Sequence variants of a minibinder against a Petrotoga TPR_2 repeat protein

The target was a tetratricopeptide TPR_2 repeat protein from Petrotoga, or possibly one domain of it.

Target sequence: MSKELAYYYNQKANTMLEKGNYLNAASYYKKAISLLPEDPMFYHNIGVCYMLSEDYEKASKFLEIALEKGIDLDETNLYLAHSLYEIEKYEDILHLKEPQDGQNKINFLIIKSKAALKSGNNEVAKKIVSHLKISGYNSQELELIEKMI

Starting binder sequence: MTPAELQEFVDFYLSDSRTIAEESGASAEVLQRALSLVEEFGRLYQGGAPDERLERLAARAREVAADANPDMRRDLQIMATAMVDFVEEANS

The two are predicted to dock like this:
């Protein structure tokens, strides 16, 4: 199978994604996957398409495959946490690798703290809230999370 | 790249670019130049044309893109990049 043809379909899918045509974008990413099934970027990208179309079950499936295949993007872990939260798989979020990017990490930790509360892991939630406050992050959302501990 | 994969690329471009042109209101002349370039690329690639000739087709595709509306320009730029990638893979 030609990897160059897979990259072509991936680029075509990117143009559909930019226009908000998420289902057609997912279809073109599937063509890329069929040609080069080992490239983790295609699974990340199709996962983003499903997340933006609010199919969080499919989004989490493909984002997990991207991680299993070695994707090295902080966004993949953040988007997986978001998708898992929406399908109420809160404990799965607690096992995810944390992003290294400052804003991606903050966004991820907010989701993880809420997931910890939802799954009865209040000590995990307390640790995250304390860490964010010591780091200088504050928000109404963080205050609400803290009240729920 | 196999002959079957090359034909798939050509067939896909022919169909997808017509849809883009219709939806964006692209000129018939720009569309026809794009289609002709891809068909010529397919024939020359299968015929074993020198890399320099194939790379000139990619350059011509970028020239057509400069005359195109934004949607066709993006489409032509992606196609031209694919042409270069196909040639460079054959050399590696």
């Amino acid at each position: 199978m030609s990897k160059e043809l897979a990259y072509y379909y991936n680029q075509k899918a990117n143009t559909m994604l930019e226009k908000g045509n998420y289902l057609n974008a997912a279809s073109y990413y599937k063509k890329a996957i069929s040609l080069l099934p080992e490239d983790p970027m295609f699974y990340h990208n199709i996962g983003v398409c499903y997340m933006l179309s609010e199919d969080y079950e499919k989004a989490s499936k493909f984002l997990e495959i991207a991680l299993e295949k070695g994707i090295d993007l902080d966004e993949t872990n953040l988007y997986l946490a978001h998708s898992l939260y929406e399908i109420e798989k809160y404990e799965d979020i607690l096992h995810l690798k944390e992003p290294q990017d400052g804003q991606n990490k903050i966004n991820f930790l907010i989701i993880k703290s809420k997931a910890a509360l939802k799954s009865g892991n209040n000590e995990v939630a307390k640790k995250i809230v304390s860490h964010l406050k010591i780091s200088g992050y504050n928000s109404q959302e963080l205050e609400l999370i803290e009240k729920m501990i | 790249m196999t002959p079957a994969e090359l034909q798939e690329f050509v067939d896909f471009y022919l169909s997808d670019s017509r849809t883009i042109a219709e939806e964006s209101g692209a000129s018939a002349e720009v569309l026809q130049r794009a289609l002709s370039l891809v068909e010529e690329f397919g024939r020359l690639y299968q015929g074993g044309a020198p890399d320099e000739r194939l790379e000139r087709l990619a350059a011509r595709a970028r020239e057509v893109a400069a005359d195109a509306n934004p949607d066709m320009r993006r489409d032509l730029q992606i196609m031209a990049t694919a042409m270069v990638d196909f040639v460079e893979e054959a050399n590696s």

All structures, and all judgments of whether a mutation strengthened, weakened or preserved binding, were computed rather than measured.

The E5R+D16V form of the binder was predicted to grip the target far less tightly than the starting design, which remained the incumbent. Binder E5 had rested against target L5, and binder D16 had formed a salt bridge with target K12. The candidate could not be placed reliably on the target. Loss of the salt bridge was a plausible cause, although the two helix 1 mutations were not separated.

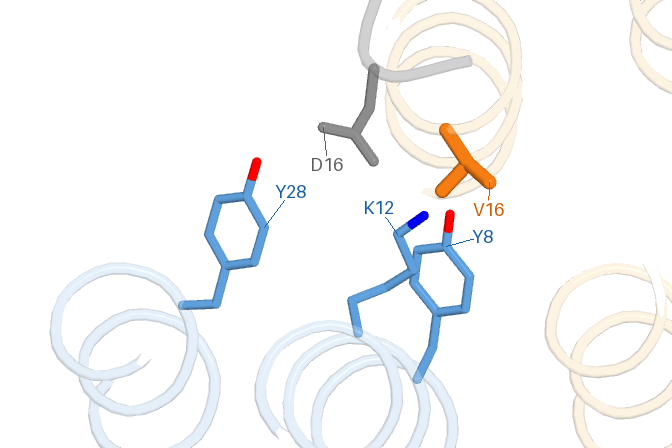
D16V overlaid on the earlier design's pose, with the old side chain in gray, the new one in orange and target Y8, K12 and Y28 in blue. Only one of the repeated predictions is pictured each time, with dashes for its possible hydrogen bonds; the discussion ignores those that don't recur across predictions.

F12T appeared to improve predicted binding and was carried forward. In helix 1, binder F12 had contacted target Y8, Y9, K12 and Y28, whereas threonine touched only Y9 and Y28. Binder D16 now also packed against target K12, suggesting that removal of the bulky ring let this charged pair settle together.

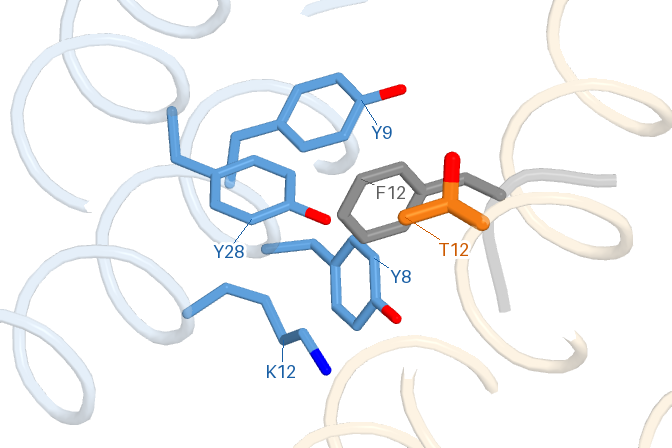
F12T with target Y8, Y9, K12 and Y28.

When the binder took on M1Y+D75E, its modelled engagement with the target was severely impaired, and the incumbent was kept. Binder M1, in the N-terminal loop, had only grazed target M1, while D75 in helix 4 had formed a salt bridge with target K12. No dependable complex emerged. Glutamate keeps the charge but is longer and may have fitted poorly, though the tyrosine could also have been responsible.

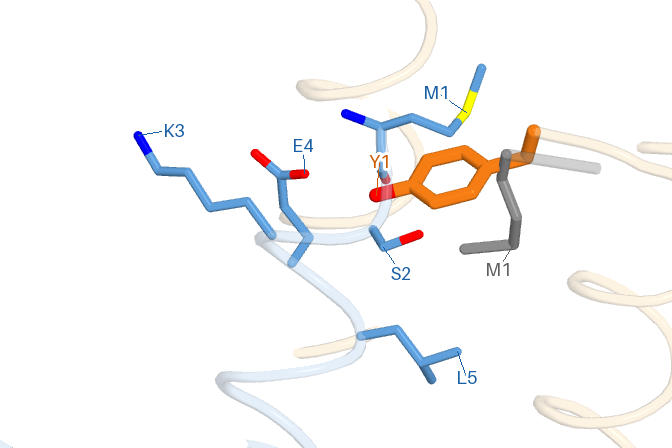
M1Y overlaid on the earlier design's pose, with target M1, S2, K3, E4 and L5.

The computed effect of M79F on binding, judged against the incumbent, was a large reduction, and the mutation was dropped. Binder M79 in helix 4 had made only marginal contact with target Y8, so lost contacts did not explain why the candidate lacked a well-defined binding mode. A rigid ring may not have fitted where flexible methionine did.

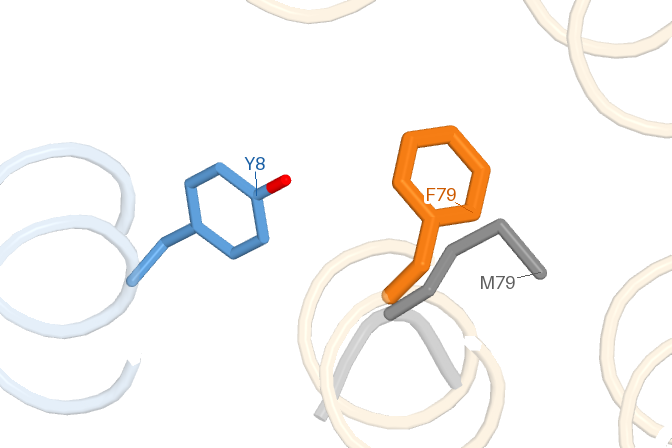
M79F with target Y8.

M1I+A82Y gave what was expected to be a much poorer binder than the incumbent and was set aside. Binder A82 in helix 4 had lain against target Y8, and the candidate could not be positioned with confidence. Tyrosine probably needed more room than the alanine methyl group had occupied, but its effect was not isolated.

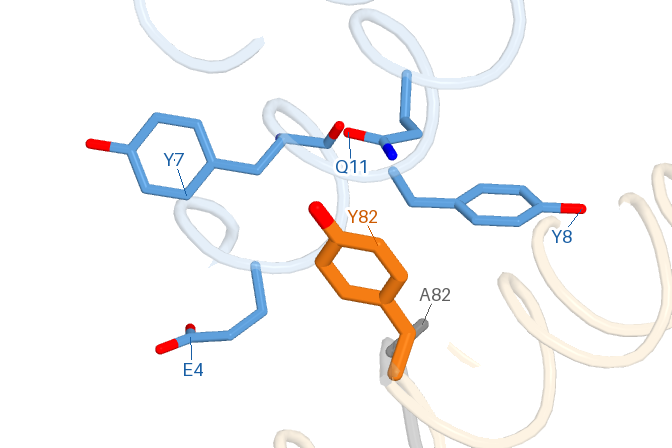
A82Y with target E4, Y7, Y8 and Q11.

Once the binder acquired F86S, the complex was predicted to be far less stable, and the incumbent stood. Binder F86 in helix 4 had packed against target E4 and L5, and no reliable arrangement was found without it. Small, polar serine presumably could not cover the leucine and the aliphatic part of the glutamate as the ring had.

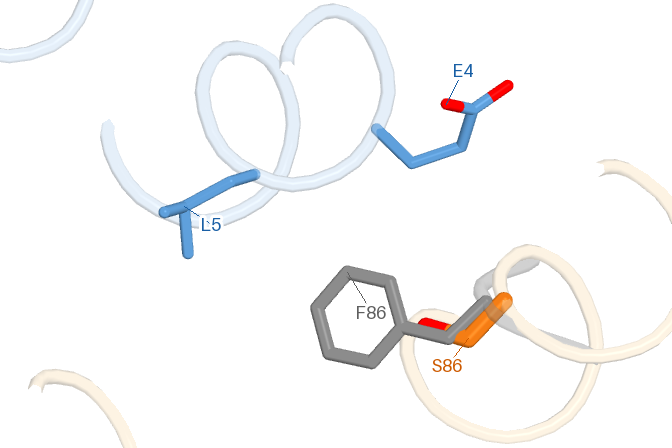
F86S overlaid on the earlier design's pose, with target E4 and L5.

The M1L+F9W form was predicted to hold the target more tightly and became the incumbent. Binder L1 packed against target S2 and L5, where methionine had hardly engaged, and W9 in helix 1 kept the contacts of F9 with target L5 and Y8. Elsewhere, binder E5 reached target L35 and binder E89 hydrogen-bonded to target S2, while binder D85 lay near the like charge of target E4. Binder E8 lost its hydrogen bond and packing with target Y9, and binder D16 its packing with target K12. Fuller nonpolar coverage of target L5 may have outweighed these costs, but neither mutation could be credited alone.

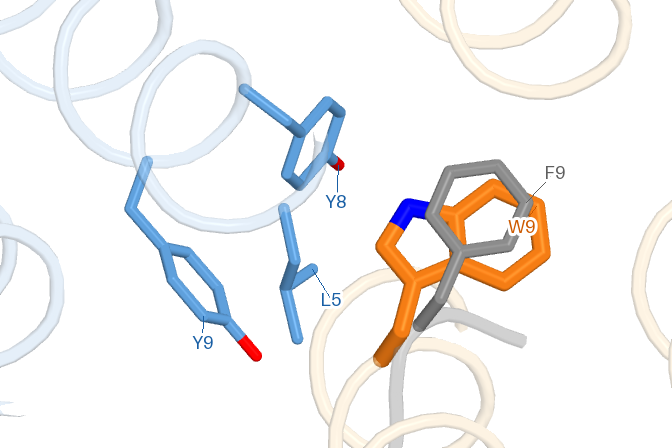
F9W with target L5, Y8 and Y9.

L1K appeared to impair modelled binding severely and was rejected. Leucine had contacted target S2 and L5, whereas the lysine candidate had no trustworthy placement. A charged side chain was probably ill suited to the nonpolar surface of target L5.

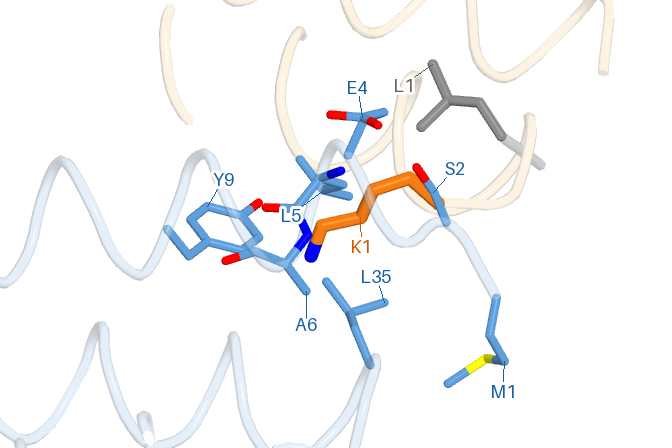
L1K overlaid on the earlier design's pose, with target residues including M1, S2, L5 and L35.

With P50A+A90Q, predicted engagement was roughly preserved, and the incumbent was not replaced. Neither binder position 50, in a loop, nor position 90, in helix 4, made a persistent target contact before or after mutation, consistent with the neutral result.

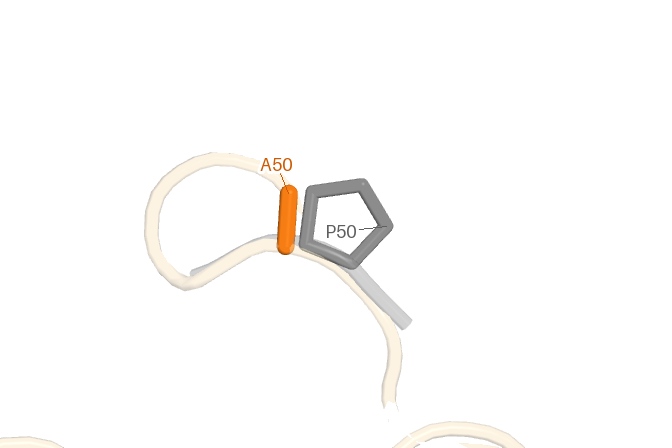
P50A, with no target residue near enough to be drawn.

The effect of A82F on computed binding was a large reduction, and it was not retained. Where alanine had touched target Y8, phenylalanine also reached E4 and L5, and binder E23 gained packing with target M16 and a hydrogen bond to target N21. However, binder L1 lost target S2, binder E5 lost target L5 and L35, and binder E89 approached the like charge of target E4. The ring seemed to shift the binder out of its seat. Together with the earlier tyrosine candidate, this suggested that position 82 had little room to spare.

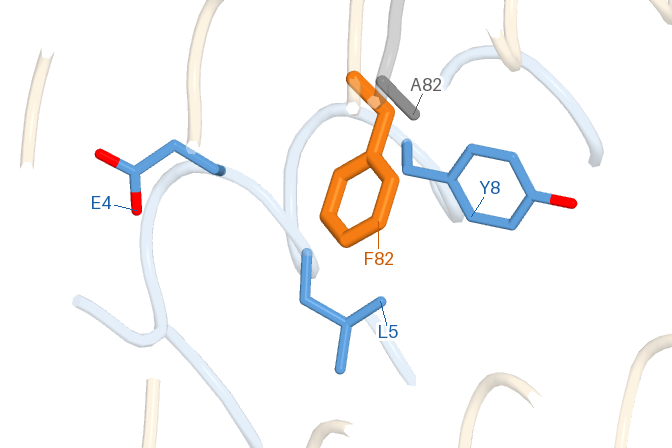
A82F with target E4, L5 and Y8.

D16M yielded a binder expected to be far poorer than the incumbent and was discarded. Binder D16 had made a salt bridge with target K12 and a hydrogen bond to target Y28, and the candidate gave no convincing complex. Methionine, like the valine tried earlier, lacks a carboxylate, and this single mutation pointed more directly to the value of those polar contacts.

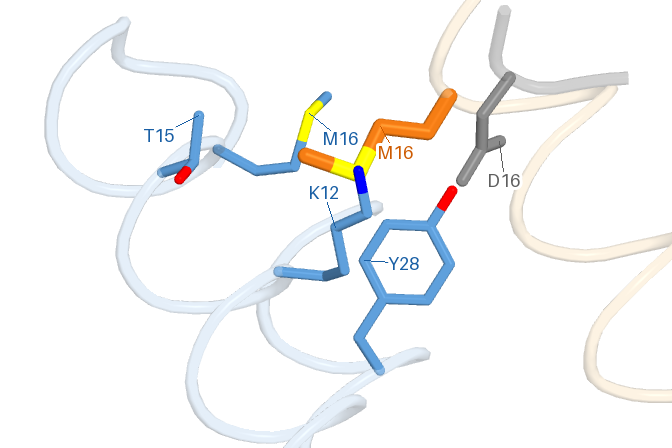
D16M with target K12, T15, M16 and Y28.

After the binder acquired E5T+R74N, the modelled complex was less stable, and neither mutation was kept. Binder E5 had packed against target M1, L5 and L35, but threonine only brushed the two leucines. In helix 4, binder R74 had lain on target T15 and formed a salt bridge with E18, whereas asparagine scarcely reached T15. Both replacements were shorter, and either loss of reach could have contributed.

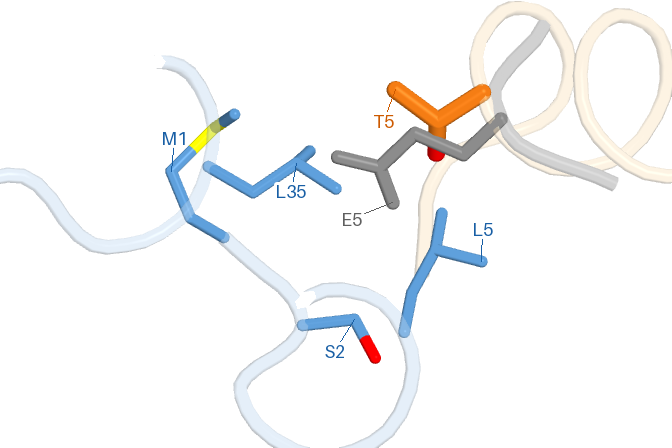
E5T with target M1, S2, L5 and L35.

The R74E+F86M form was predicted to grip far less tightly and was not carried forward. Its position on the target was uncertain. R74E put a negative charge where arginine had contacted target T15 and paired with E18, and F86M removed the ring that had covered target E4 and L5. Repulsion and poorer packing were both plausible causes.

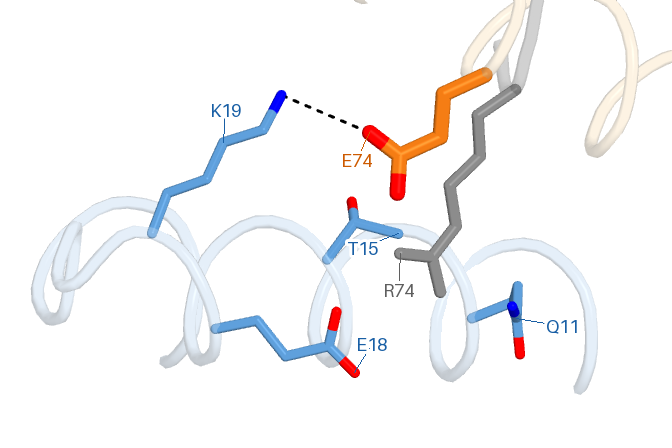
R74E with target Q11, T15, E18 and K19.

D85G appeared to improve computed binding and entered the incumbent. Binder D85 in helix 4 had pressed against target E4, bringing two negative charges together. Glycine made almost no contact there, and binder D16 regained its packing with target K12. Relief of repulsion probably outweighed both the lost contact and the usual cost of glycine in a helix.

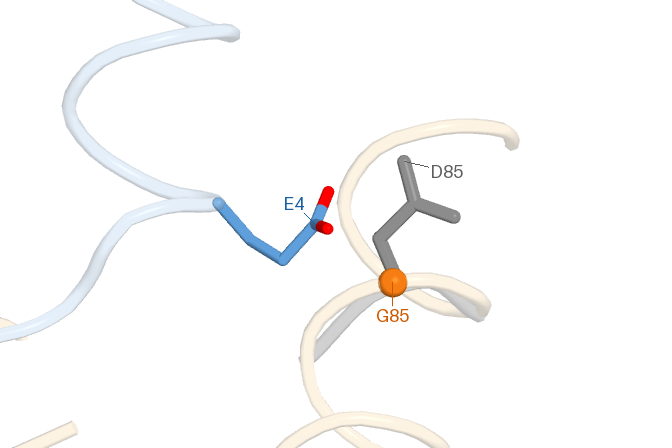
D85G with target E4.

When the binder took on Y13F, predicted engagement was essentially preserved, and tyrosine was retained. Both rings, in helix 1, only skimmed target Y8, suggesting that the binder's hydroxyl group contributed little.

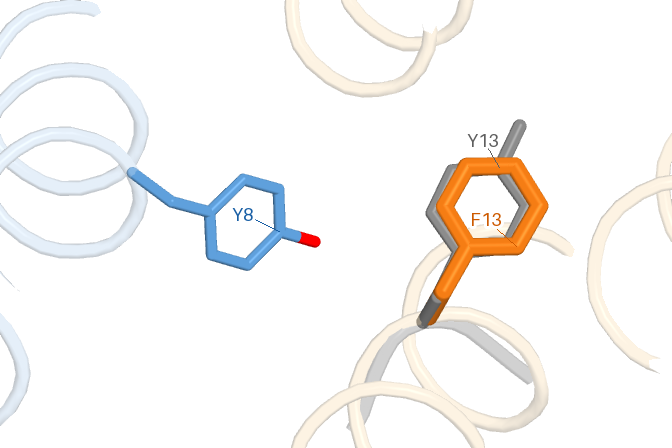
Y13F with target Y8.

The predicted effect of Y13Q, judged against the incumbent, was an improvement, and the mutation was adopted. Where tyrosine had made little contact, glutamine hydrogen-bonded to target Y8 and K12. Binder E8 recovered its hydrogen bond and packing with target Y9, and binder I78 gained contact with target K12, although binder D71 lost its salt bridge with target K19. The flexible amide apparently reached polar partners that neither ring could engage.

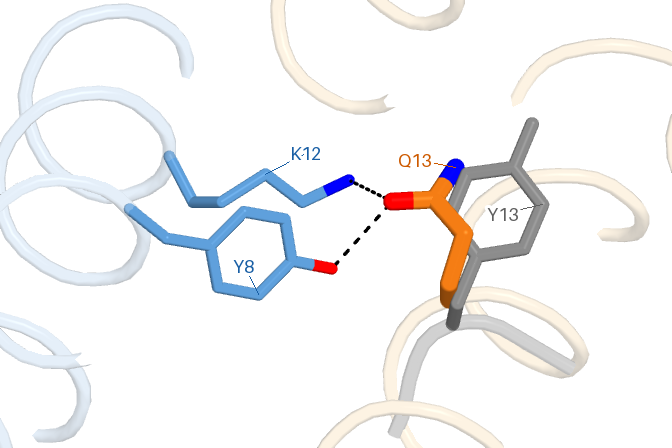
Y13Q with target Y8 and K12.

The best design overall carried M1L+F9W+T12 in place of F12, together with Y13Q+D85G. It had a confidently modelled interface and was predicted to bind far better than the starting design.

Final binder sequence: LTPAELQEWVDTQLSDSRTIAEESGASAEVLQRALSLVEEFGRLYQGGAPDERLERLAARAREVAADANPDMRRDLQIMATAMVGFVEEANS

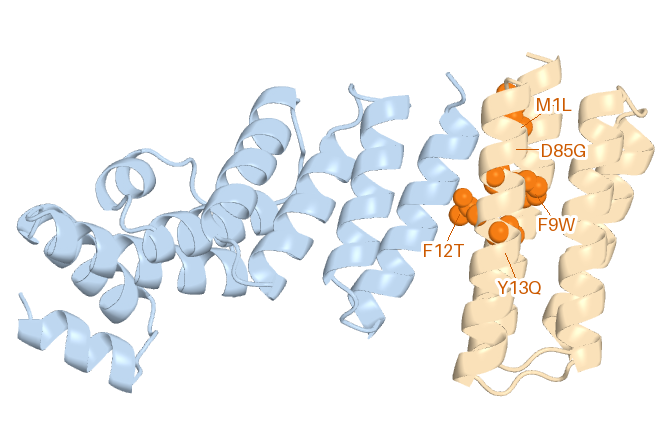
The whole final complex, with the target in pale blue, the binder in pale orange and side chains that differ from the start as orange spheres.

The predictions favored a binder that used helices 1 and 4 to cover target L5 and Y8 with nonpolar side chains: tryptophan at 9, isoleucine at 78, a small alanine at 82 and phenylalanine at 86, assisted by leucine at 1. Around target K12 and Y28 they favored polar residues, namely threonine rather than phenylalanine at 12, glutamine at 13 and aspartates at 16 and 75. At the margins, binder R74 paired with target E18, binder E8 engaged target Y9 and K31, and binder E89 hydrogen-bonded to target S2 and the backbone of K3 and E4. Binder positions 8, 78 and 89 were never varied, and 9, 74 and 75 changed only alongside other mutations, so their preferences were less certain. The predictions argued against aromatic rings at binder positions 79 and 82, lysine at 1, serine at 86, loss of the carboxylate at 16, and an acidic residue at 85 facing target E4.